The target was a PqqD family protein from an unclassified Sphingomonas.

Target sequence: MTITDDMMISQTGNALSTEIDGEAVLIGLETGRYFGLDSIGTEIWRRIEQPCRLDRLCTDLAEAFEGDPAMITAETRAFLALLVERDLARAA

Starting minibinder: NESNEIDEVLGKYFREVRNPTRKHIKDVIKILVNALKEFKKESNDEKEIKAYKKKLKRLFKKFLEKYKDNFSDEEIEEFFKELDEEFEKILQ

Computed backbone of the complex, before any changes:
């Protein structure tokens, strides 16, 4: 699925999660699959607890993290696509 | 060792744990305990809270069934006992 800049990204609620030492751990409610996020993934996960525009999310992350904004945007989009594929996030 | 864990690195920031250890099971217990705590904050209906606890316990059972070959019968019994004890602390 291709996500576009004007889409709203949010957690689906199809997983339970908590943070352990600042890193999110997730278990899918229907599948029982266990996922781990590193600190950057955890920050993105927090920011999509409520719906957020993709373009705004990427802009905010580029400002918050050191590095090339284009690379941060590309990596964020790839990560979100994986979350959507796993039914952990939705894009609408 | 990467080959023995059979973890799938899904991308930058994100991995699926396919061969959970005892630590991962304890992390799952923390997820479920937190979920019950949060549900109890929002509900005043004891029947709803107990129904949700049963749902969480069914999720835990499904999760352990997927990975039961990783653990002894005694370890599995200990995991269930630990979950029950933590849930009882919340519901007392």
């Amino acid at each position: 699925m291709t996500i576009t800049d004007d889409m709203m990204i949010s957690q689906t609620g199809n997983a339970l999660s908590t943070e352990i030492d600042g890193e999110a751990v997730l278990i899918g409610l229907e599948t029982g699959r266990y996922f781990g996020l590193d600190s950057i993934g955890t920050e993105i996960w927090r920011r999509i607890e409520q719906p957020c525009r993709l373009d705004r999310l990427c802009t905010d992350l580029a400002e918050a993290f050191e590095g090339d904004p284009a690379m941060i945007t590309a990596e964020t989009r790839a990560f979100l696509a994986l979350l959507v594929e796993r039914d952990l996030a939705r894009a609408a | 060792n990467e080959s023995n864990e059979i973890d799938e690195v899904l991308g930058k920031y994100f991995r699926e744990v396919r061969n959970p250890t005892r630590k991962h099971i304890k992390d799952v217990i923390k997820i479920l305990v937190n979920a019950l705590k949060e549900f109890k904050k929002e509900s005043n209906d004891e029947k709803e809270i107990k129904a949700y606890k049963k749902k969480l316990k069914r999720l835990f059972k499904k999760f352990l069934e997927k990975y039961k070959d990783n653990f002894s019968d005694e370890e599995i019994e200990e995991f269930f006992k630990e979950l029950d004890e933590e849930f009882e602390k919340i519901l007392q």

All structures and binding changes described here were computational predictions, with nothing measured at the bench.

The first mutant, V17I in the binder's second strand, was predicted to destabilize the complex. Like valine, isoleucine lay against target Y34 and made a backbone hydrogen bond with it, so the contacts did not explain the loss. The starting design remained the template.

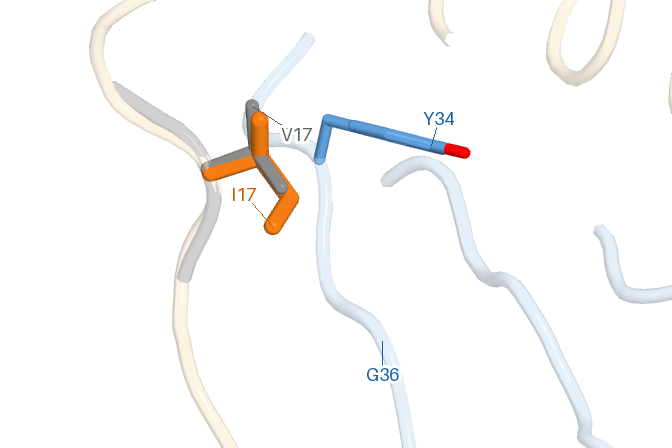
V17I beside target Y34 and G36, with the old side chain in gray, the new one in orange and target residues in blue. Only one of the repeated predictions is pictured each time, with dashes for its possible hydrogen bonds; the discussion ignores those that don't recur across predictions.

With K12P, in the loop before that strand, predicted affinity increased sharply. Lysine had formed a salt bridge with target E75, whereas proline rested against both E75 and A78. The salt bridge was evidently dispensable, and a long, charged side chain may have been a poor match for the edge of this largely nonpolar patch. This mutant became the template.

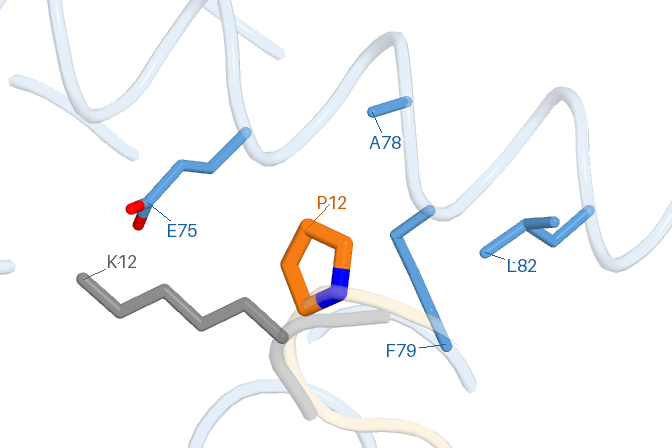
K12P near target E75, A78, F79 and L82.

E16N/D27L had a much lower predicted affinity and was dropped. On the strand, E16 had formed a salt bridge with target R33 and leaned on F35, but asparagine made no lasting contact. In the first helix, leucine reached target T18, I20 and V25 but gave up aspartate's hydrogen bond to Y34. Either lost polar interaction could have been responsible.

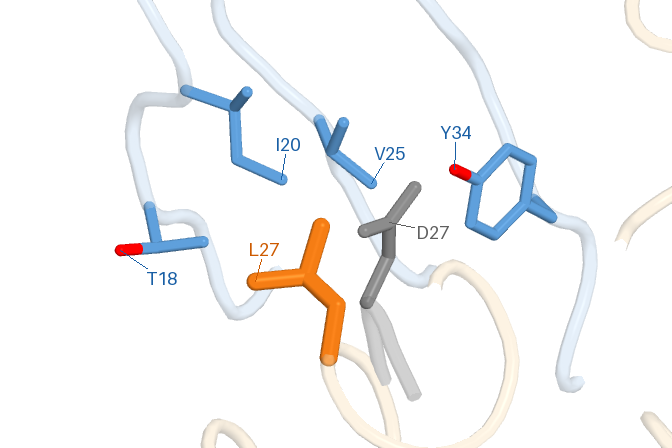
D27L with target T18, I20, V25 and Y34.

Predicted affinity was essentially unchanged by the loop swap Y13F. Phenylalanine kept the backbone hydrogen bond to target D38 and sat among the same residues, D38, I40, G41, I44, E75 and F79. Only the hydrogen bond to E75 disappeared, which suggested that the hydroxyl contributed little. The template kept tyrosine.

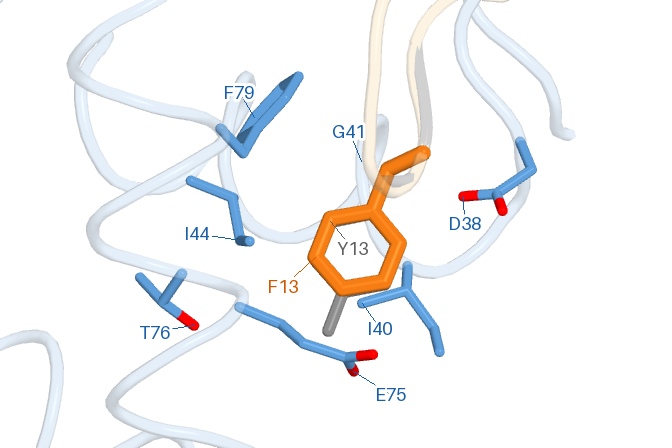
Y13F among target D38, I40, G41, I44, E75, T76 and F79.

V17L/K30S lowered predicted affinity and was not kept. Leucine still touched target Y34 but lacked valine's backbone hydrogen bond to it, while serine in the first helix lost lysine's contact with target I20. Both larger replacements for V17 had now appeared in weaker mutants, hinting that valine fitted best, although K30S could have contributed here.

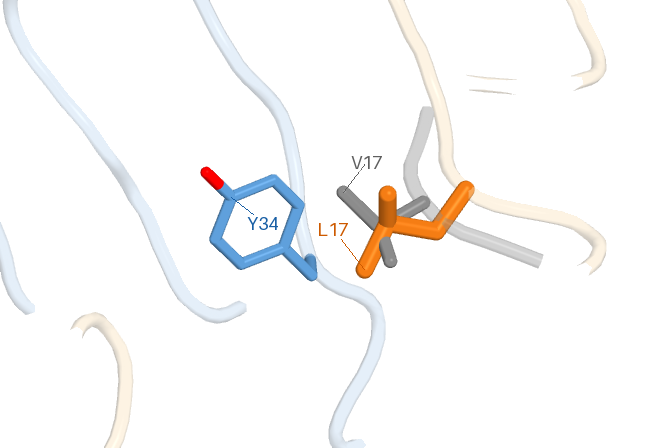
V17L next to target Y34.

The second-helix mutant L56S/F63R/K66Q was predicted to destabilize the complex severely. F63 had covered target I27, G32 and Y34, whereas arginine offered only a hydrogen bond to the G32 backbone. Glutamine lost K66's hydrogen bond to the target T31 backbone, and serine lost L56's faint contact with target L16. Uncovering the nonpolar surface under F63 was a plausible cause, though the swaps were not tested separately. The template stood.

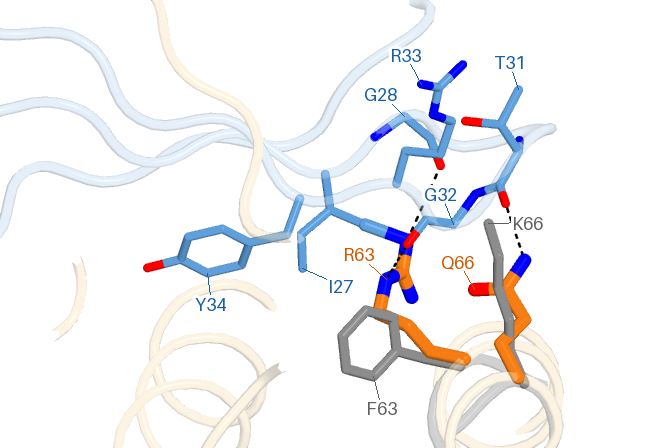
F63R and K66Q facing target I27, G28, T31, G32, R33 and Y34.

Predicted affinity was higher for F14M/R15Y, two neighboring swaps on the second strand. Methionine occupied the hydrophobic pocket of target F35, L37, F79, L82 and L83, without phenylalanine's reach to R86 and L88. Tyrosine preserved the backbone hydrogen bond to target G36. Nearby, binder L10 gained contact with target L82, and binder P12 with target F79. Flexible methionine may have let this segment settle more closely, but the gain belonged to the pair, and both swaps entered the template.

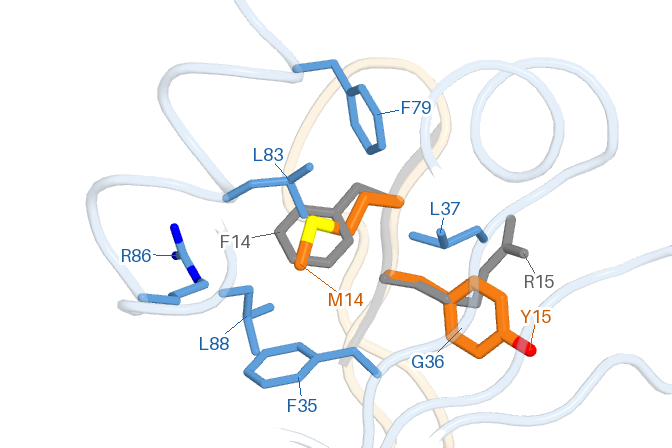
F14M and R15Y with target F35, G36, L37, F79, L83, R86 and L88.

A large drop in predicted affinity followed L10A/L32R/F63Y. In the first strand, L10 had contacted target F35, L82 and R86, while alanine only grazed L82. Tyrosine at 63 kept target G32 but lost I27 and Y34, and arginine at 32 stayed marginal to the interface, as leucine had been. Thinner nonpolar contact at two separate sites probably accounted for the result. The mutant was discarded.

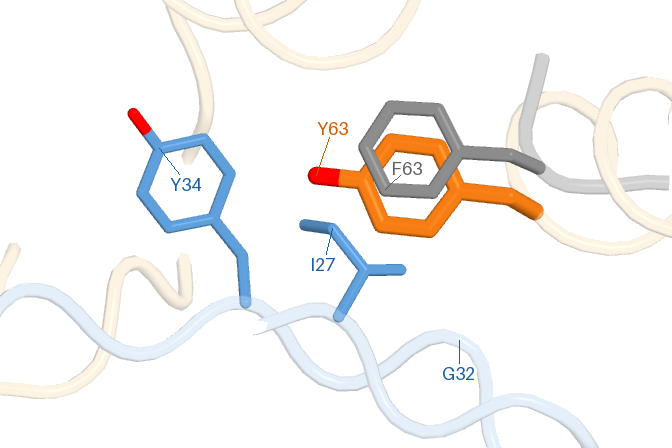
F63Y beside target I27, G32 and Y34.

P12H made no appreciable difference to predicted affinity. Proline had rested on target E75, A78 and F79, whereas histidine merely brushed D38 and E75. Elsewhere, binder K62 gained a salt bridge with target E30, which may have compensated. Alternatively, the earlier benefit of K12P may have come more from removing lysine than from proline's own contacts. P12 stayed in the template.

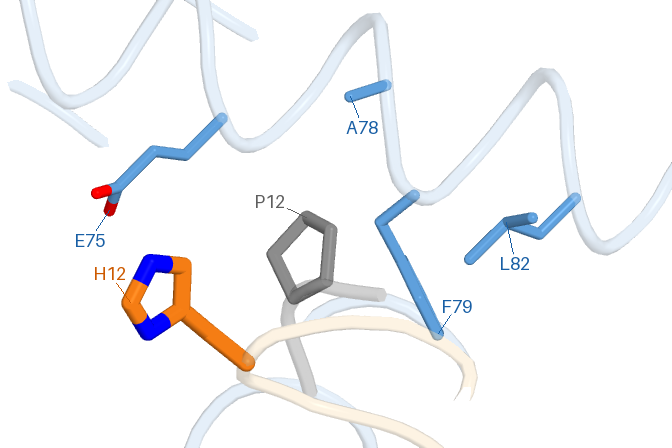
P12H near target E75, A78, F79 and L82.

S3Y/K30I/L59V was predicted to stabilize the complex. In the second helix, valine sat against target I27 and L29, where leucine had only skimmed L16 and L29. Isoleucine at 30 made just slight contact with target T18 and I20, and position 3 had no lasting contact before or after. Binder N34 gained a hydrogen bond to target T18 and binder K62 a salt bridge with target E30, while binder K66 lost its hydrogen bond to target T31. A snugger fit of the helices was a reasonable reading, though no single swap could be credited. All three were carried forward.

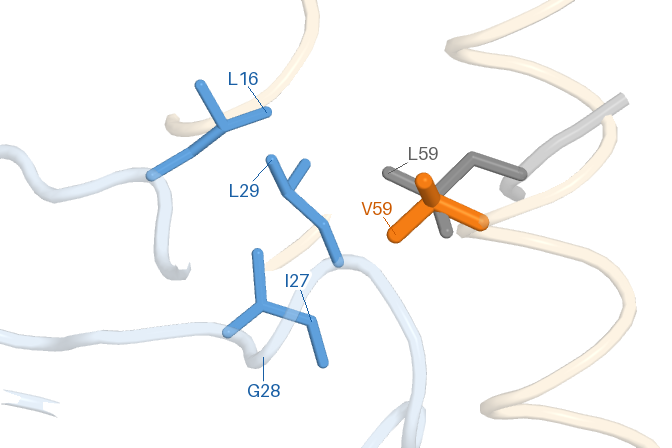
L59V with target L16, I27, G28 and L29.

For R58K/K66L/F80E, predicted affinity held about level. Binder positions 58 and 80 did not engage the target in either form. K66 had lain along target R33, and leucine touched both R33 and G32, suggesting that this contact needed no positive charge. The template was left as it was.

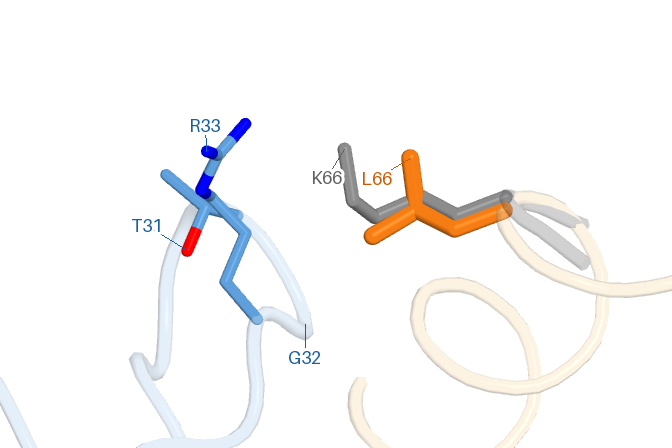
K66L beside target T31, G32 and R33.

Predicted affinity decreased with M14Q/N34L/K62R. Glutamine hydrogen-bonded to the backbone of target F79 and still touched F79 and L82, but lost methionine's contacts with F35, L37 and L83. Leucine at 34 could not hydrogen-bond to target T18, and arginine at 62 traded lysine's interactions with target E30 for a hydrogen bond to the L29 backbone. Binder V17 also lost its backbone bond to target Y34. A polar amide in the hydrophobic pocket was one likely cost among several, and none of the swaps was kept.

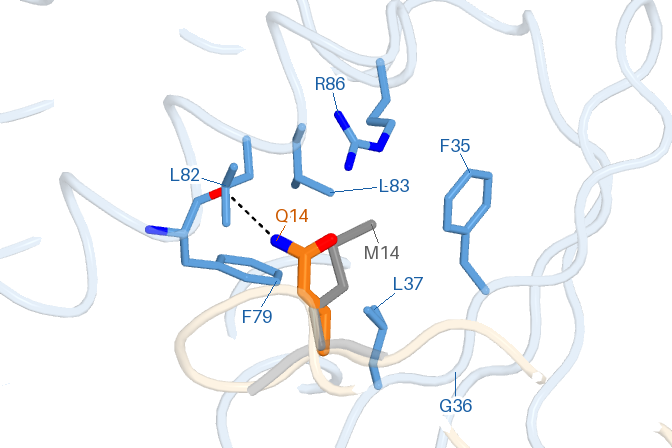
M14Q among target F35, G36, L37, F79, L82, L83 and R86.

N34D, in the first helix, was neutral for predicted affinity. Aspartate hydrogen-bonded to target T18 just as asparagine had, so either small polar side chain seemed adequate. The template retained asparagine.

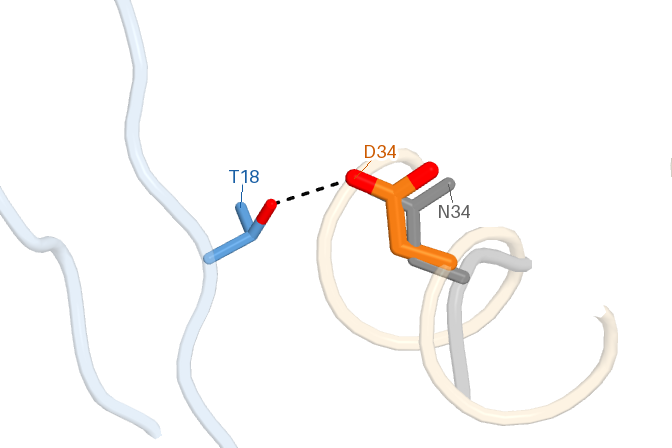
N34D next to target T18.

The mutant E16D/L32E was predicted to destabilize the complex and was set aside. Aspartate preserved both the salt bridge with target R33 and the contact with F35, and glutamate at 32 grazed target L16 much as leucine had. These contacts offered no explanation, though a charge at 32 might have disturbed the binder's own helical packing.

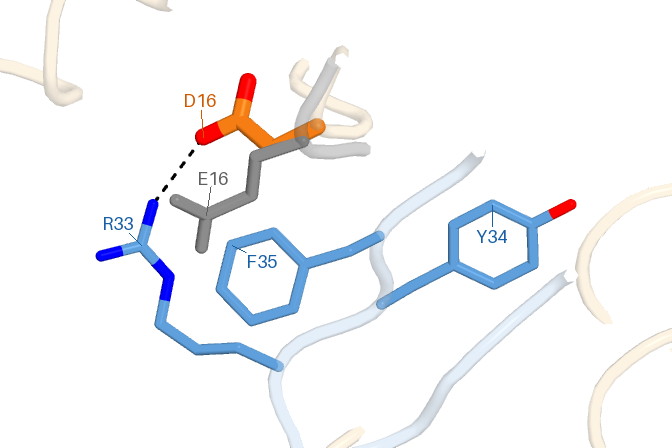
E16D with target R33, Y34 and F35.

Y15P/E16Q also gave a lower predicted affinity. Proline, which has no backbone NH, lost the hydrogen bond to target G36, and neutral glutamine lost the R33 salt bridge and the F35 contact. Binder L10 came away from target F35, L82 and R86 as well, suggesting that the disruption spread beyond the two swapped strand positions. The template was unchanged.

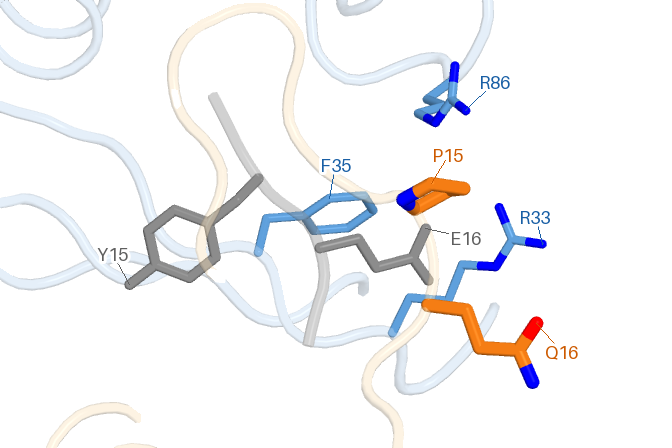
Y15P and E16Q near target R33, F35 and R86, with the old binder laid onto the new pose.

Predicted affinity fell steeply for R18K/I31D/F63Y. From the first helix, I31 had spanned target L16, S17, T18, V25, L26 and I27. Aspartate kept only T18 and added a hydrogen bond to Y34. Tyrosine at 63 again lost target I27, and binder V17 lost its backbone bond to target Y34. Lysine at 18 removed a close like-charge approach to target R33, but any relief was outweighed, most plausibly by the charge placed on I31's nonpolar patch. The mutant was rejected.

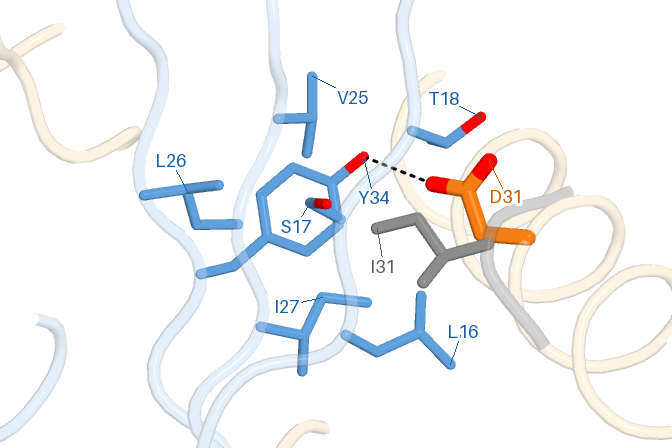
I31D facing target L16, S17, T18, V25, L26, I27 and Y34.

P12F/D27Y decreased predicted affinity and was not adopted. Phenylalanine touched target E75 and A78 but not F79. Tyrosine kept target I20 but lost aspartate's contact and hydrogen bond with Y34. Since position 12 had tolerated histidine, and D27L had also lost this bond in a weaker mutant, D27Y was the likelier cause, though it was not isolated.

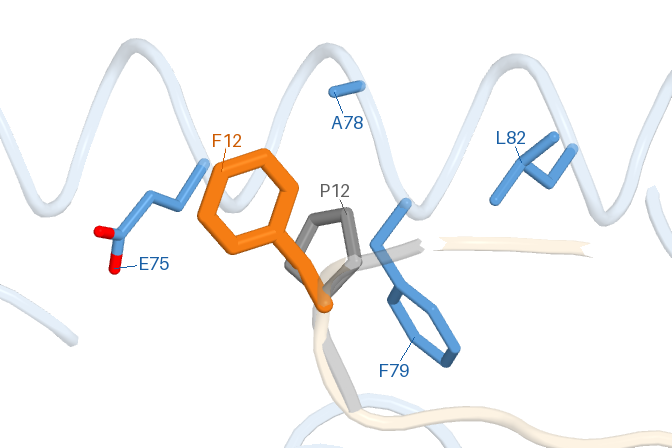
P12F near target E75, A78, F79 and L82.

The best design was therefore S3Y/K12P/F14M/R15Y/K30I/L59V, with a confidently modelled interface and a far higher predicted affinity than the starting binder.

Final sequence: NEYNEIDEVLGPYMYEVRNPTRKHIKDVIIILVNALKEFKKESNDEKEIKAYKKKLKRVFKKFLEKYKDNFSDEEIEEFFKELDEEFEKILQ

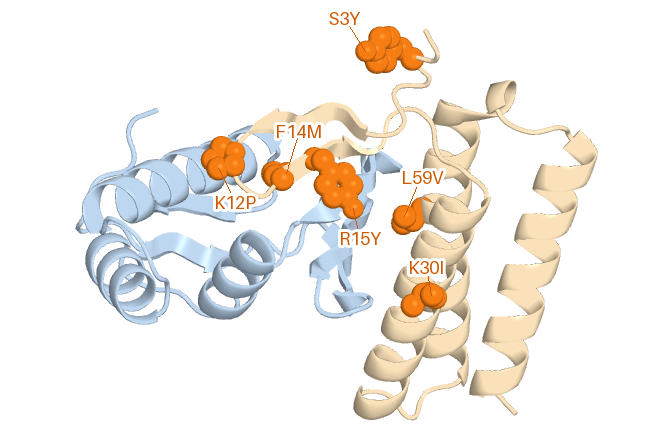
The whole final complex, with the target in pale blue, the binder in pale orange and side chains that differ from the start as orange spheres.

Overall, the predictions favored a binder that paired its backbone with the target and covered two nonpolar surfaces. Binder Y13, Y15 and V17 made the backbone hydrogen bonds to target D38, G36 and Y34, with valine preferred at 17. On the surface around target F79 and L82, the favored residues were leucine at 10, proline or histidine rather than lysine at 12, tyrosine or phenylalanine at 13, and methionine at 14 alongside tyrosine at 15. On the surface around target I27, they were hydrophobic I31, V59 and F63.

Polar binder residues completed the modelled interface: glutamate at 16 for target R33, aspartate at 27 for target Y34, asparagine or aspartate at 34 for target T18, and lysine at 62 for target E30. The predictions argued against proline at 15, a larger residue at 17, alanine at 10, polar or charged residues at 14, 31 and 63 (even tyrosine at 63), and loss of the acids at 16 and 27. Most of these preferences came from combined swaps, so they were firmer for groups of positions than for any one residue.